# Interface mutations in a minibinder against an SRPBCC family protein

A leucine at the start of a helix, just beyond a glycine-rich loop, marks the site addressed here on an SRPBCC family protein from Actinomycetota. The binder is a 66-residue miniprotein. All structures are computer models, and the effects on binding are predicted from them rather than measured.

Target sequence: MEIRSTLDSSCSAEVMRSWVNDLGLYPQWLSIVPRAEVVAAEGDDRAWAVELRAKVGPLARSKKLRMERVADTPDHVRFERRETDARDHSSWVLDAEIEPVDSGCRLTMILRYGGAFGGGLVERLLRDEIETSKQKLRTLVESTSPTP

Starting binder sequence: DEEILEMFLADLRQKLAPDSTERDVFEITMRFIRRNGYNASESEIVMMMYPDFIEFFFGEDAEPVQ

Predicted complex (target, then binder):
């Protein structure tokens, strides 16, 4: 399953990158990630203990994911689920592609996840949450200027 | 099919409770089909969405929230 969403913003590509290359910032805008905390990693690796929360009305469930940043360049950030136990886990991949444009930048976010899912209802649920959250991200990046 | 998906999701949002179980979701689904008078094809569309919802919310790694 793949969810793709595009956001245009007046912020610079570097400002956008600073917001999307750190999973620890995602709880400030992404409703399905209420928590993301850096975990100890050997070397220069970056990993987060992520709480993924989904809800339909009052029904809510949380999943715990260990996510690792595997790419961080001026135009591309990627996080992949990388667990440290010996069990098989469903895959989660998040890509952020950042394109500078004359009026600011264009962010394309691509969420892929695997499993037994057929996709229609779950894809719509996650897409709706991402679309709402994306507007909050725009507001934050345009009203806040963290230094690169 | 898009309309059925939207109506089903809206009905789930209205009728689920914090402690809803897999069985409760099944019963909500059956009532939704009956209430809308869906034919066999429309009913099959809804029933194809049910297992994927259950796997996402009650399957691997899913934990209740307090």
């Amino acid at each position: 399953m793949e969810i793709r969403s595009t956001l245009d913003s007046s912020c610079s590509a570097e400002v956008m990158r600073s917001w999307v290359n750190d999973l620890g910032l995602y709880p400030q805008w992404l409703s399905i990630v209420p928590r993301a905390e850096v975990v100890a990693a050997e070397g220069d690796d970056r990993a987060w203990a992520v709480e993924l929360r989904a809800k339909v009305g009052p029904l809510a469930r949380s999943k715990k994911l260990r996510m690792e940043r595997v790419a961080d360049t001026p135009d591309h950030v990627r996080f992949e689920r990388r667990e440290t136990d010996a069990r098989d886990h469903s895959s989660w991949v998040l890509d952020a592609e950042i394109e500078p444009v004359d009026s600011g930048c264009r962010l394309t976010m691509i969420l892929r996840y695997g499993g037994a899912f057929g996709g229609g209802l779950v894809e719509r649920l996650l897409r709706d949450e991402i679309e709402t959250s994306k507007q909050k991200l725009r507001t934050l990046v345009e009203s806040t200027s963290p230094t690169p | 099919d898009e309309e059925i998906l939207e109506m089903f999701l809206a009905d789930l949002r209205q009728k689920l409770a914090p402690d809803s179980t897999e069985r409760d979701v099944f019963e909500i689904t059956m009532r939704f089909i009956r209430r809308n008078g869906y034919n066999a094809s429309e009913s099959e569309i809804v029933m194809m969405m049910y297992p994927d919802f259950i796997e996402f919310f009650f399957g691997e790694d899913a934990e209740p929230v307090q």

That leucine, target Leu121, is initially surrounded by Leu5, Phe8, Leu9 and Leu12 of binder helix 1 and by Met49 and Phe53 of helix 3. Binder Phe56 and Phe57 reach toward the neighbouring target strands, and the binder's C-terminal tail runs alongside target Ser62. Each variant is made from, and compared with, the best design so far, called the working design.

## The tail and the target's basic residues

The variant carrying E60P and D61E is predicted to bind better and becomes the working design. In the binder's tail, Asp61 forms a salt bridge with target Arg81; the longer Glu61 keeps it, pairs with target Lys63 and hydrogen-bonds to His89. Position 60 makes no consistent contact as either residue, although proline may stiffen the tail. Either mutation could be responsible.

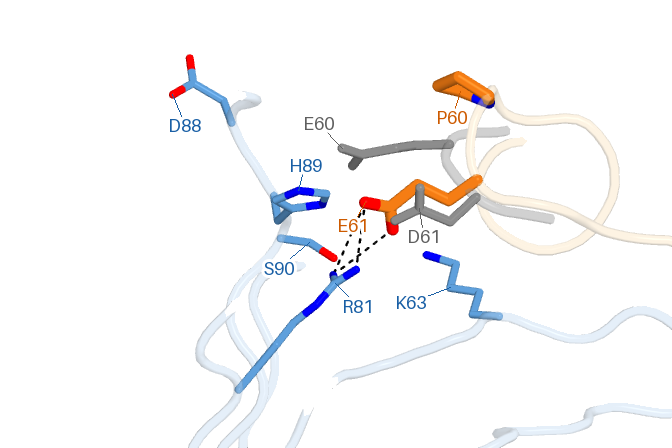
D61E and E60P near target Lys63, Arg81 and His89, with old side chains in gray, new ones in orange and target residues in blue. Throughout, dashed lines are the polar contacts of just the one model drawn; some don't hold up in repeat predictions, and the text doesn't count them.

E2A with E63R leaves predicted binding about the same, and neither is kept. Alanine gives up the salt bridge from binder Glu2 to target Arg124. Binder position 63 bonds to target Ser62 backbone to backbone, which may explain why it tolerates a reversal of side-chain charge.

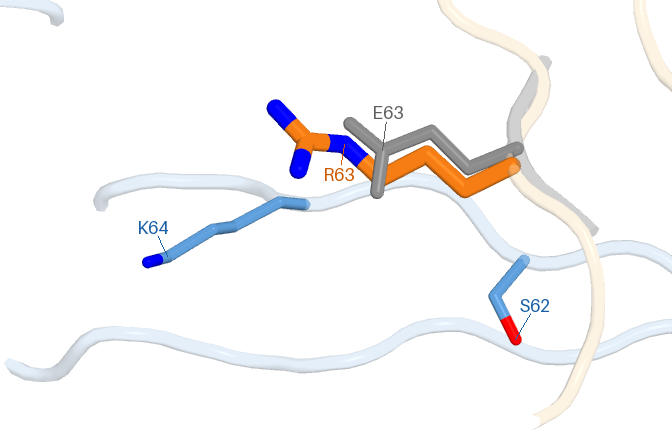
E63R beside target Ser62 and Lys64.

## The helices around target Leu121, and the tail backbone

With L5K and F8D, the binder is predicted to bind far worse. Both original helix 1 residues lie against target Leu121, and binder Leu5 also meets target Arg124. The variant cannot be placed reliably on the target, plausibly because enclosing a leucine with charged groups is unfavourable.

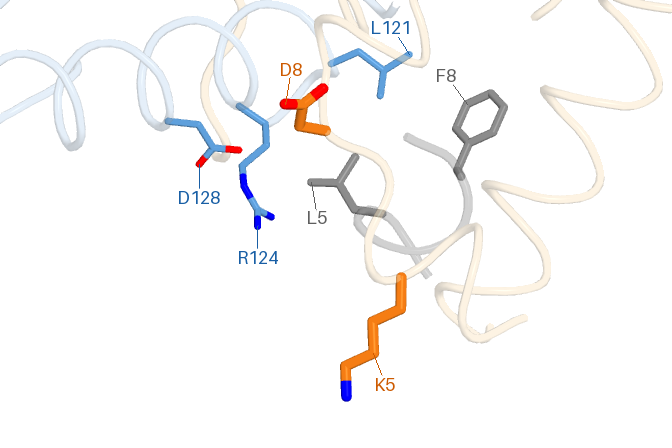
L5K and F8D laid onto the earlier design's pose, near target Leu121 and Arg124.

The combination of L5E, F8I, A17M and D52Y is predicted to bind worse. Binder Asp52, in helix 3, hydrogen-bonds to the backbone of target Leu121, Val122 and Glu123, a natural role for a carboxylate at the start of a helix. Tyrosine bonds instead to the backbone of target Gly115 and Phe117. Binder Glu5 and Ile8 still meet Leu121, and loop position 17 stays peripheral. The lost helix cap may contribute, but so may the charge introduced at position 5.

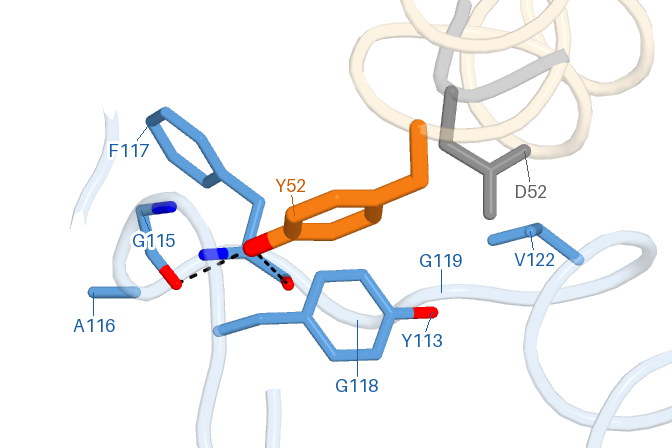
D52Y among target Tyr113, Gly115, Phe117 and Val122.

Pairing E6D with E63R makes no appreciable difference to predicted binding, so the working design stands. The shorter Asp6 in binder helix 1 still forms a salt bridge with target Arg124, and binder Arg63 preserves the backbone bond to target Ser62.

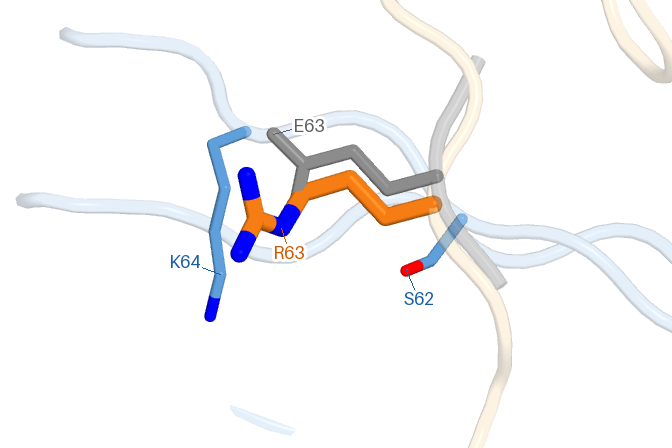
E63R with target Ser62 and Lys64.

## Helix 3 between the target's strands and helix

A variant with L16G and F57V is predicted to bind far worse. Binder Leu16, in a loop, covers target Val56 and Leu59, while binder Phe57 spreads from target Ala54, Leu59 and Arg61 across to Leu125. No dependable arrangement emerges for the variant. Both mutations remove nonpolar bulk from the same patch, a likely cause of the loss.

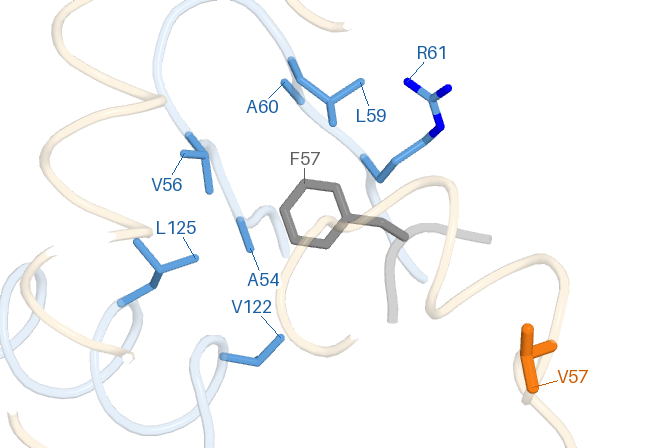
F57V laid onto the earlier design's pose, among target Ala54, Leu59, Arg61 and Leu125.

Predicted binding is also far worse when F56V and A62L are combined.

The ring of binder Phe56 lies among target Leu52, Ala54, Arg61, Lys63 and Val122, whereas valine meets Phe117 in a shifted complex. Leu62 in the binder's tail gains contact with target residues 61 to 63, but binder Phe8 leaves target Leu121. The large ring may be needed to seat the binder between strand and helix.

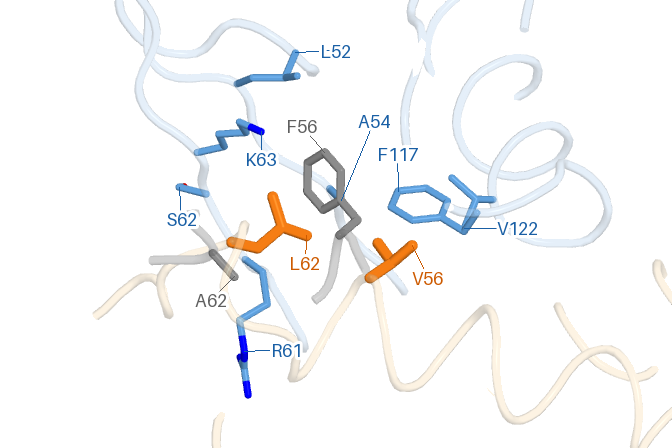
F56V and A62L with target Ala54, Arg61, Lys63, Phe117 and Val122.

The A17R and D52E variant is predicted to bind about as well as the working design and is set aside. Binder position 17 still only grazes target Pro58 and Leu59. Binder Glu52 stays against target Val122 without the backbone hydrogen bonds of aspartate, suggesting that those exact bonds are dispensable when an acid remains nearby.

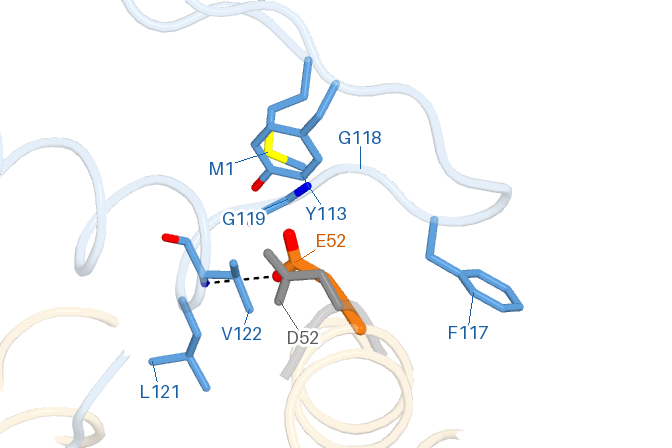
D52E near target Gly119, Leu121 and Val122.

## The tail along the target strand

E61D together with E63I has little predicted effect and is not retained. Binder Asp61 loses the salt bridges to target Lys63 and Arg81, while Ile63 keeps the backbone pairing and rests against target Ser62 and Lys64. Either isoleucine compensates, or the glutamate's bridges matter less than their appearance suggests.

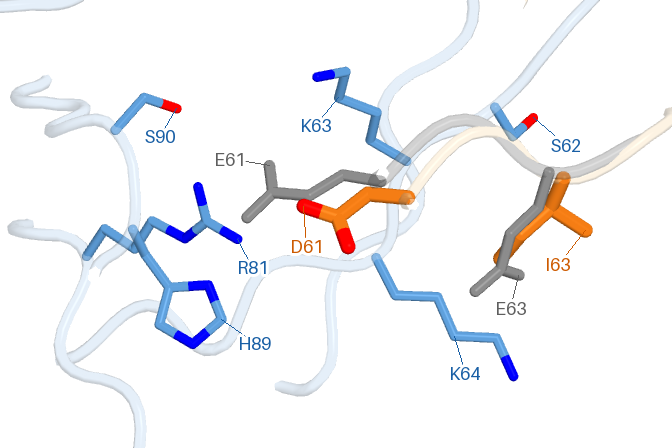
E61D and E63I near target Ser62, Lys63, Lys64 and Arg81.

When the same positions receive E61H and E63Q, the binder is predicted to bind worse. Its Gln63 keeps the existing contacts, but His61 forms no salt bridges and only brushes the target. Since aspartate also loses those bridges with no net penalty, negative charge near this basic patch may matter more than any particular pairing.

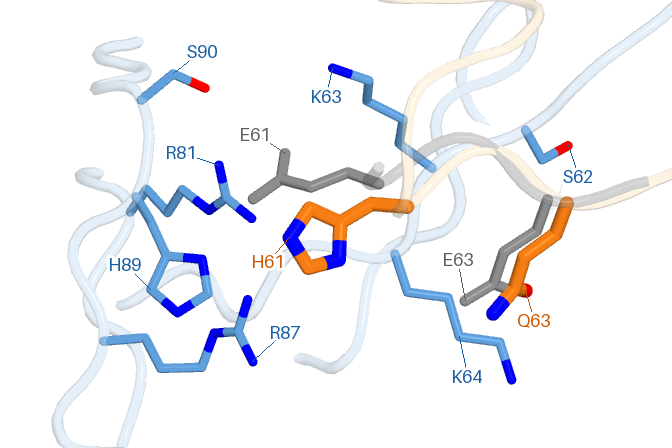
E61H and E63Q near target Ser62, Lys63, Arg81 and Arg87.

## The nonpolar centre and its rim

F56I and F58Q yield a variant predicted to bind far worse, with no reliable placement on the target. Binder Phe58 has only marginal contact with target Leu59 and Arg61, whereas Phe56 spans the target's strands and Val122. A second loss with a smaller, branched residue at position 56 points toward the ring, though neither variant changes it alone.

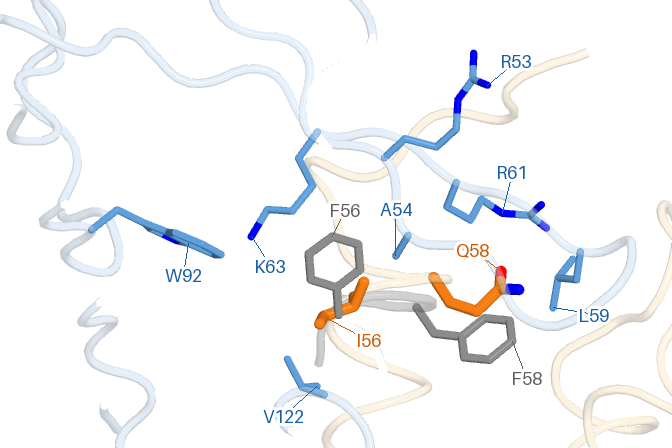
F56I and F58Q with target Ala54, Leu59, Arg61, Trp92 and Val122.

With E2F and L9E, predicted binding is essentially unchanged, as is the working design. Binder Phe2 loses the salt bridge to target Arg124. Binder Glu9 leaves target Leu125 but stays against Leu121 and pairs with Arg124, despite the nearby negative charge of target Asp128. That pairing may offset the lost nonpolar contact.

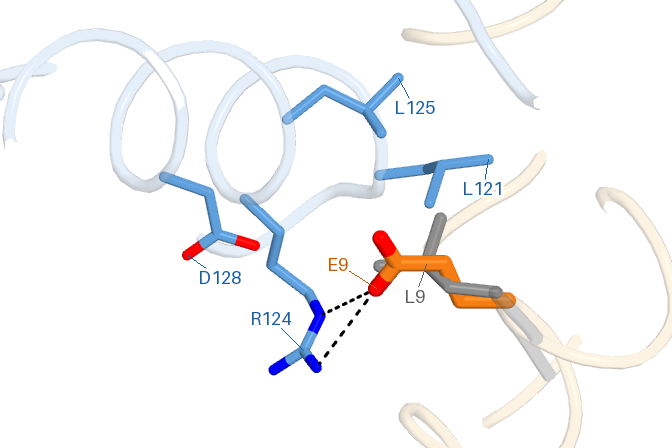
L9E among target Leu121, Arg124, Leu125 and Asp128.

The set E2Q, L16I, S20L and D52L is predicted to bind far worse, and its position on the target is uncertain. Leucine at binder position 52 offers the start of the target helix neither charge nor side-chain hydrogen bonds. This is a plausible cause, but the variant also removes the charge facing target Arg124 and alters the binder loop beside target Leu59.

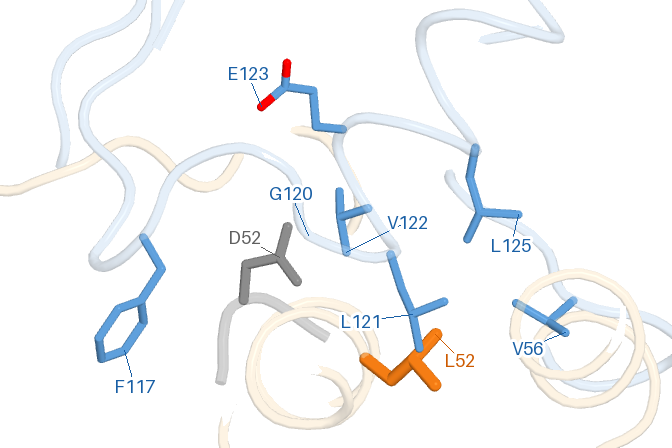
D52L laid onto the earlier design's pose, beside target Gly120, Leu121, Val122 and Glu123.

## The glycine-rich loop and the strand edge

Combining P51A with E63R gives a variant predicted to bind better, and both mutations enter the working design. Ala51 in binder helix 3 touches target Phe117 less than proline does, while binder Glu55 gains contact with that ring. Binder Arg63 keeps its backbone bond, although it sits near the positive target Lys64. Removing proline may let the helix settle more favourably, but P51A is never tested alone and the contacts offer no clear explanation.

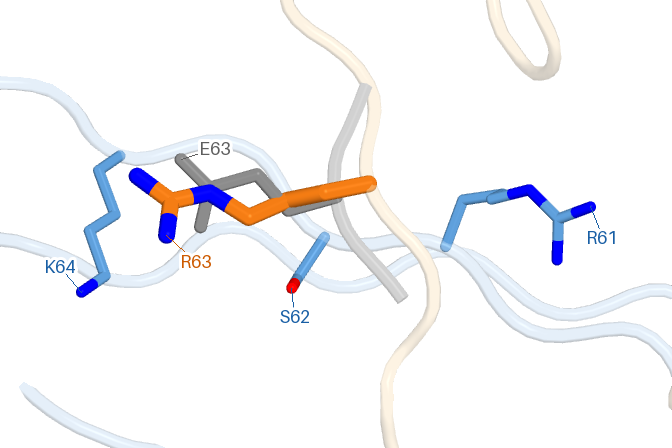
E63R alongside target Arg61, Ser62 and Lys64.

D11Y plus D52E is predicted to bind much the same and is not carried forward. Position 11 in binder helix 1 makes no lasting contact as either residue. Here binder Glu52 reproduces the aspartate's hydrogen bonds to the backbone of target Gly120, Leu121 and Val122.

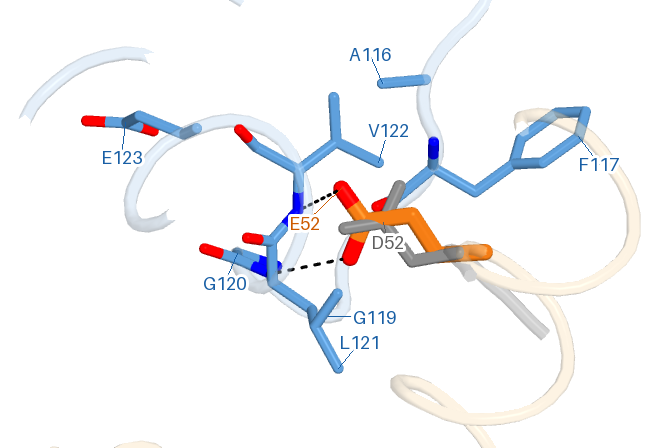
D52E beside target Gly120, Leu121 and Val122.

The variant with E6D, M49F, F58L and A62S is predicted to bind better and takes over as the working design. Binder Phe49 keeps the methionine's contact with target Leu121 and extends to Gly119, where the lack of a side chain leaves room for a ring. Binder Ser62 adds a hydrogen bond to target Lys63. Meanwhile, binder Asp6 keeps the bridge to target Arg124, and Leu58 withdraws from target Leu59. The new contacts could explain the gain, but their contributions cannot be separated.

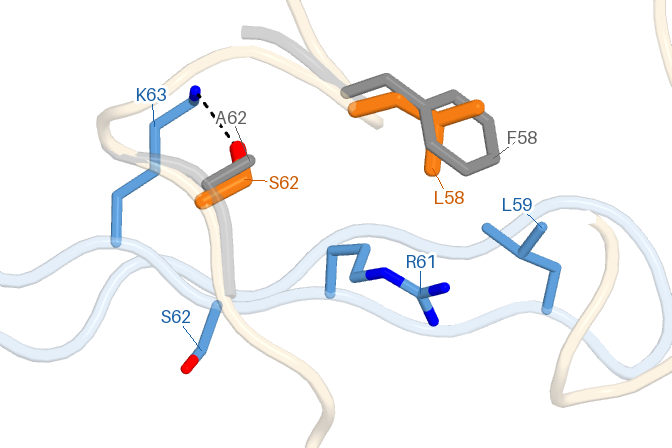
A62S and F58L near target Leu59, Arg61 and Lys63.

Together, E2Q, D6N, A51L and D52E leave predicted binding about level, and none is adopted. Binder Gln2 and Asn6 hydrogen-bond to target Arg124, perhaps replacing the lost salt bridge. Binder Leu51 meets target Phe117, as alanine now does, and Glu52 extends its hydrogen bonding to the backbone of target Gly119 without evident benefit.

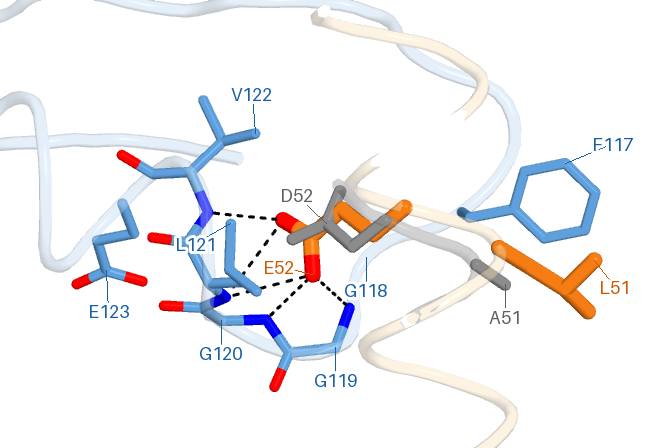
D52E and A51L with target Phe117, Gly119, Leu121 and Val122.

For A51R with D52E, the prediction is again little change, and the working design is kept. Binder Arg51 loses contact with target Phe117, while Glu52 reaches that ring and bonds to the target backbone from Gly119 to Val122. Direct contact from position 51 therefore seems optional.

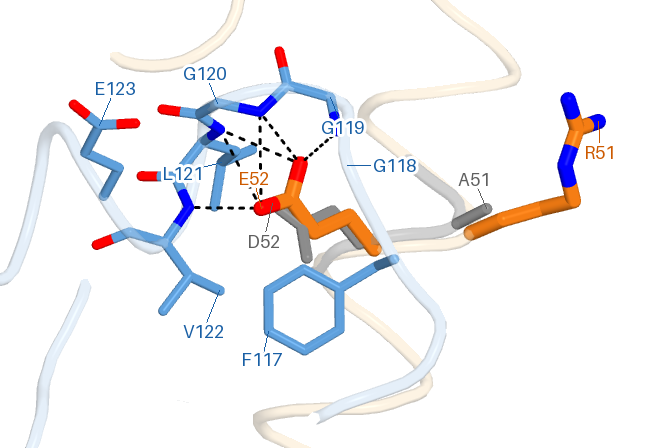
D52E and A51R with target Phe117, Gly119, Gly120 and Val122.

## The whole interface

The best design carries E6D, M49F, P51A, F58L, E60P, D61E, A62S and E63R. It is predicted to bind far better than the starting design, and its interface is modelled with confidence.

Final binder sequence: DEEILDMFLADLRQKLAPDSTERDVFEITMRFIRRNGYNASESEIVMMFYADFIEFFLGPESRPVQ

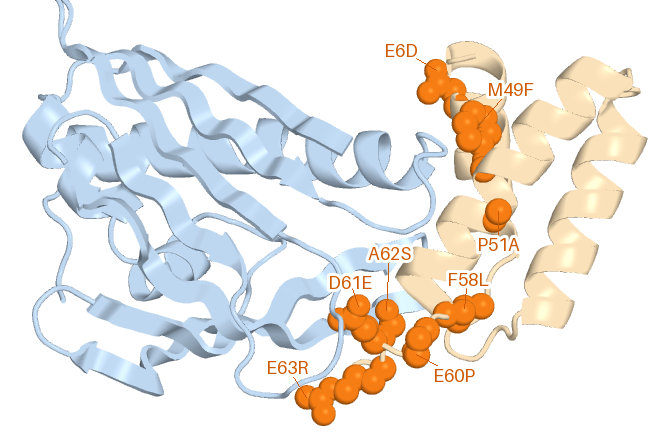
The final complex, with the target in pale blue, the binder in pale orange and side chains that differ from the start as orange spheres.

The predictions favour a nonpolar surface around target Leu121, supplied by binder Leu5, Phe8, Leu9, Phe49 and Phe53. They also favour large aromatic rings at binder positions 56 and 57, spanning the target's strands and helix, with Leu16 covering target Val56 and Leu59.

Around this centre, the preferred binder has an acid at position 52, facing the start of the target helix, and another at 61, near target Arg81; aspartate or glutamate appears to serve at each. Binder Ala51, Pro60 and Ser62 accompany predicted gains, although none is tested alone. Position 63 binds mainly through its backbone and accepts varied side chains, and positions 2 and 6, near target Arg124, are also tolerant.

The changes to avoid, judging from variants with several mutations each, are shrinking binder positions 16, 56 or 57, placing charges at 5 and 8, and removing the acids at 52 or 61. Glutamate at position 9 is tolerated in the predictions, perhaps because it can reach target Arg124.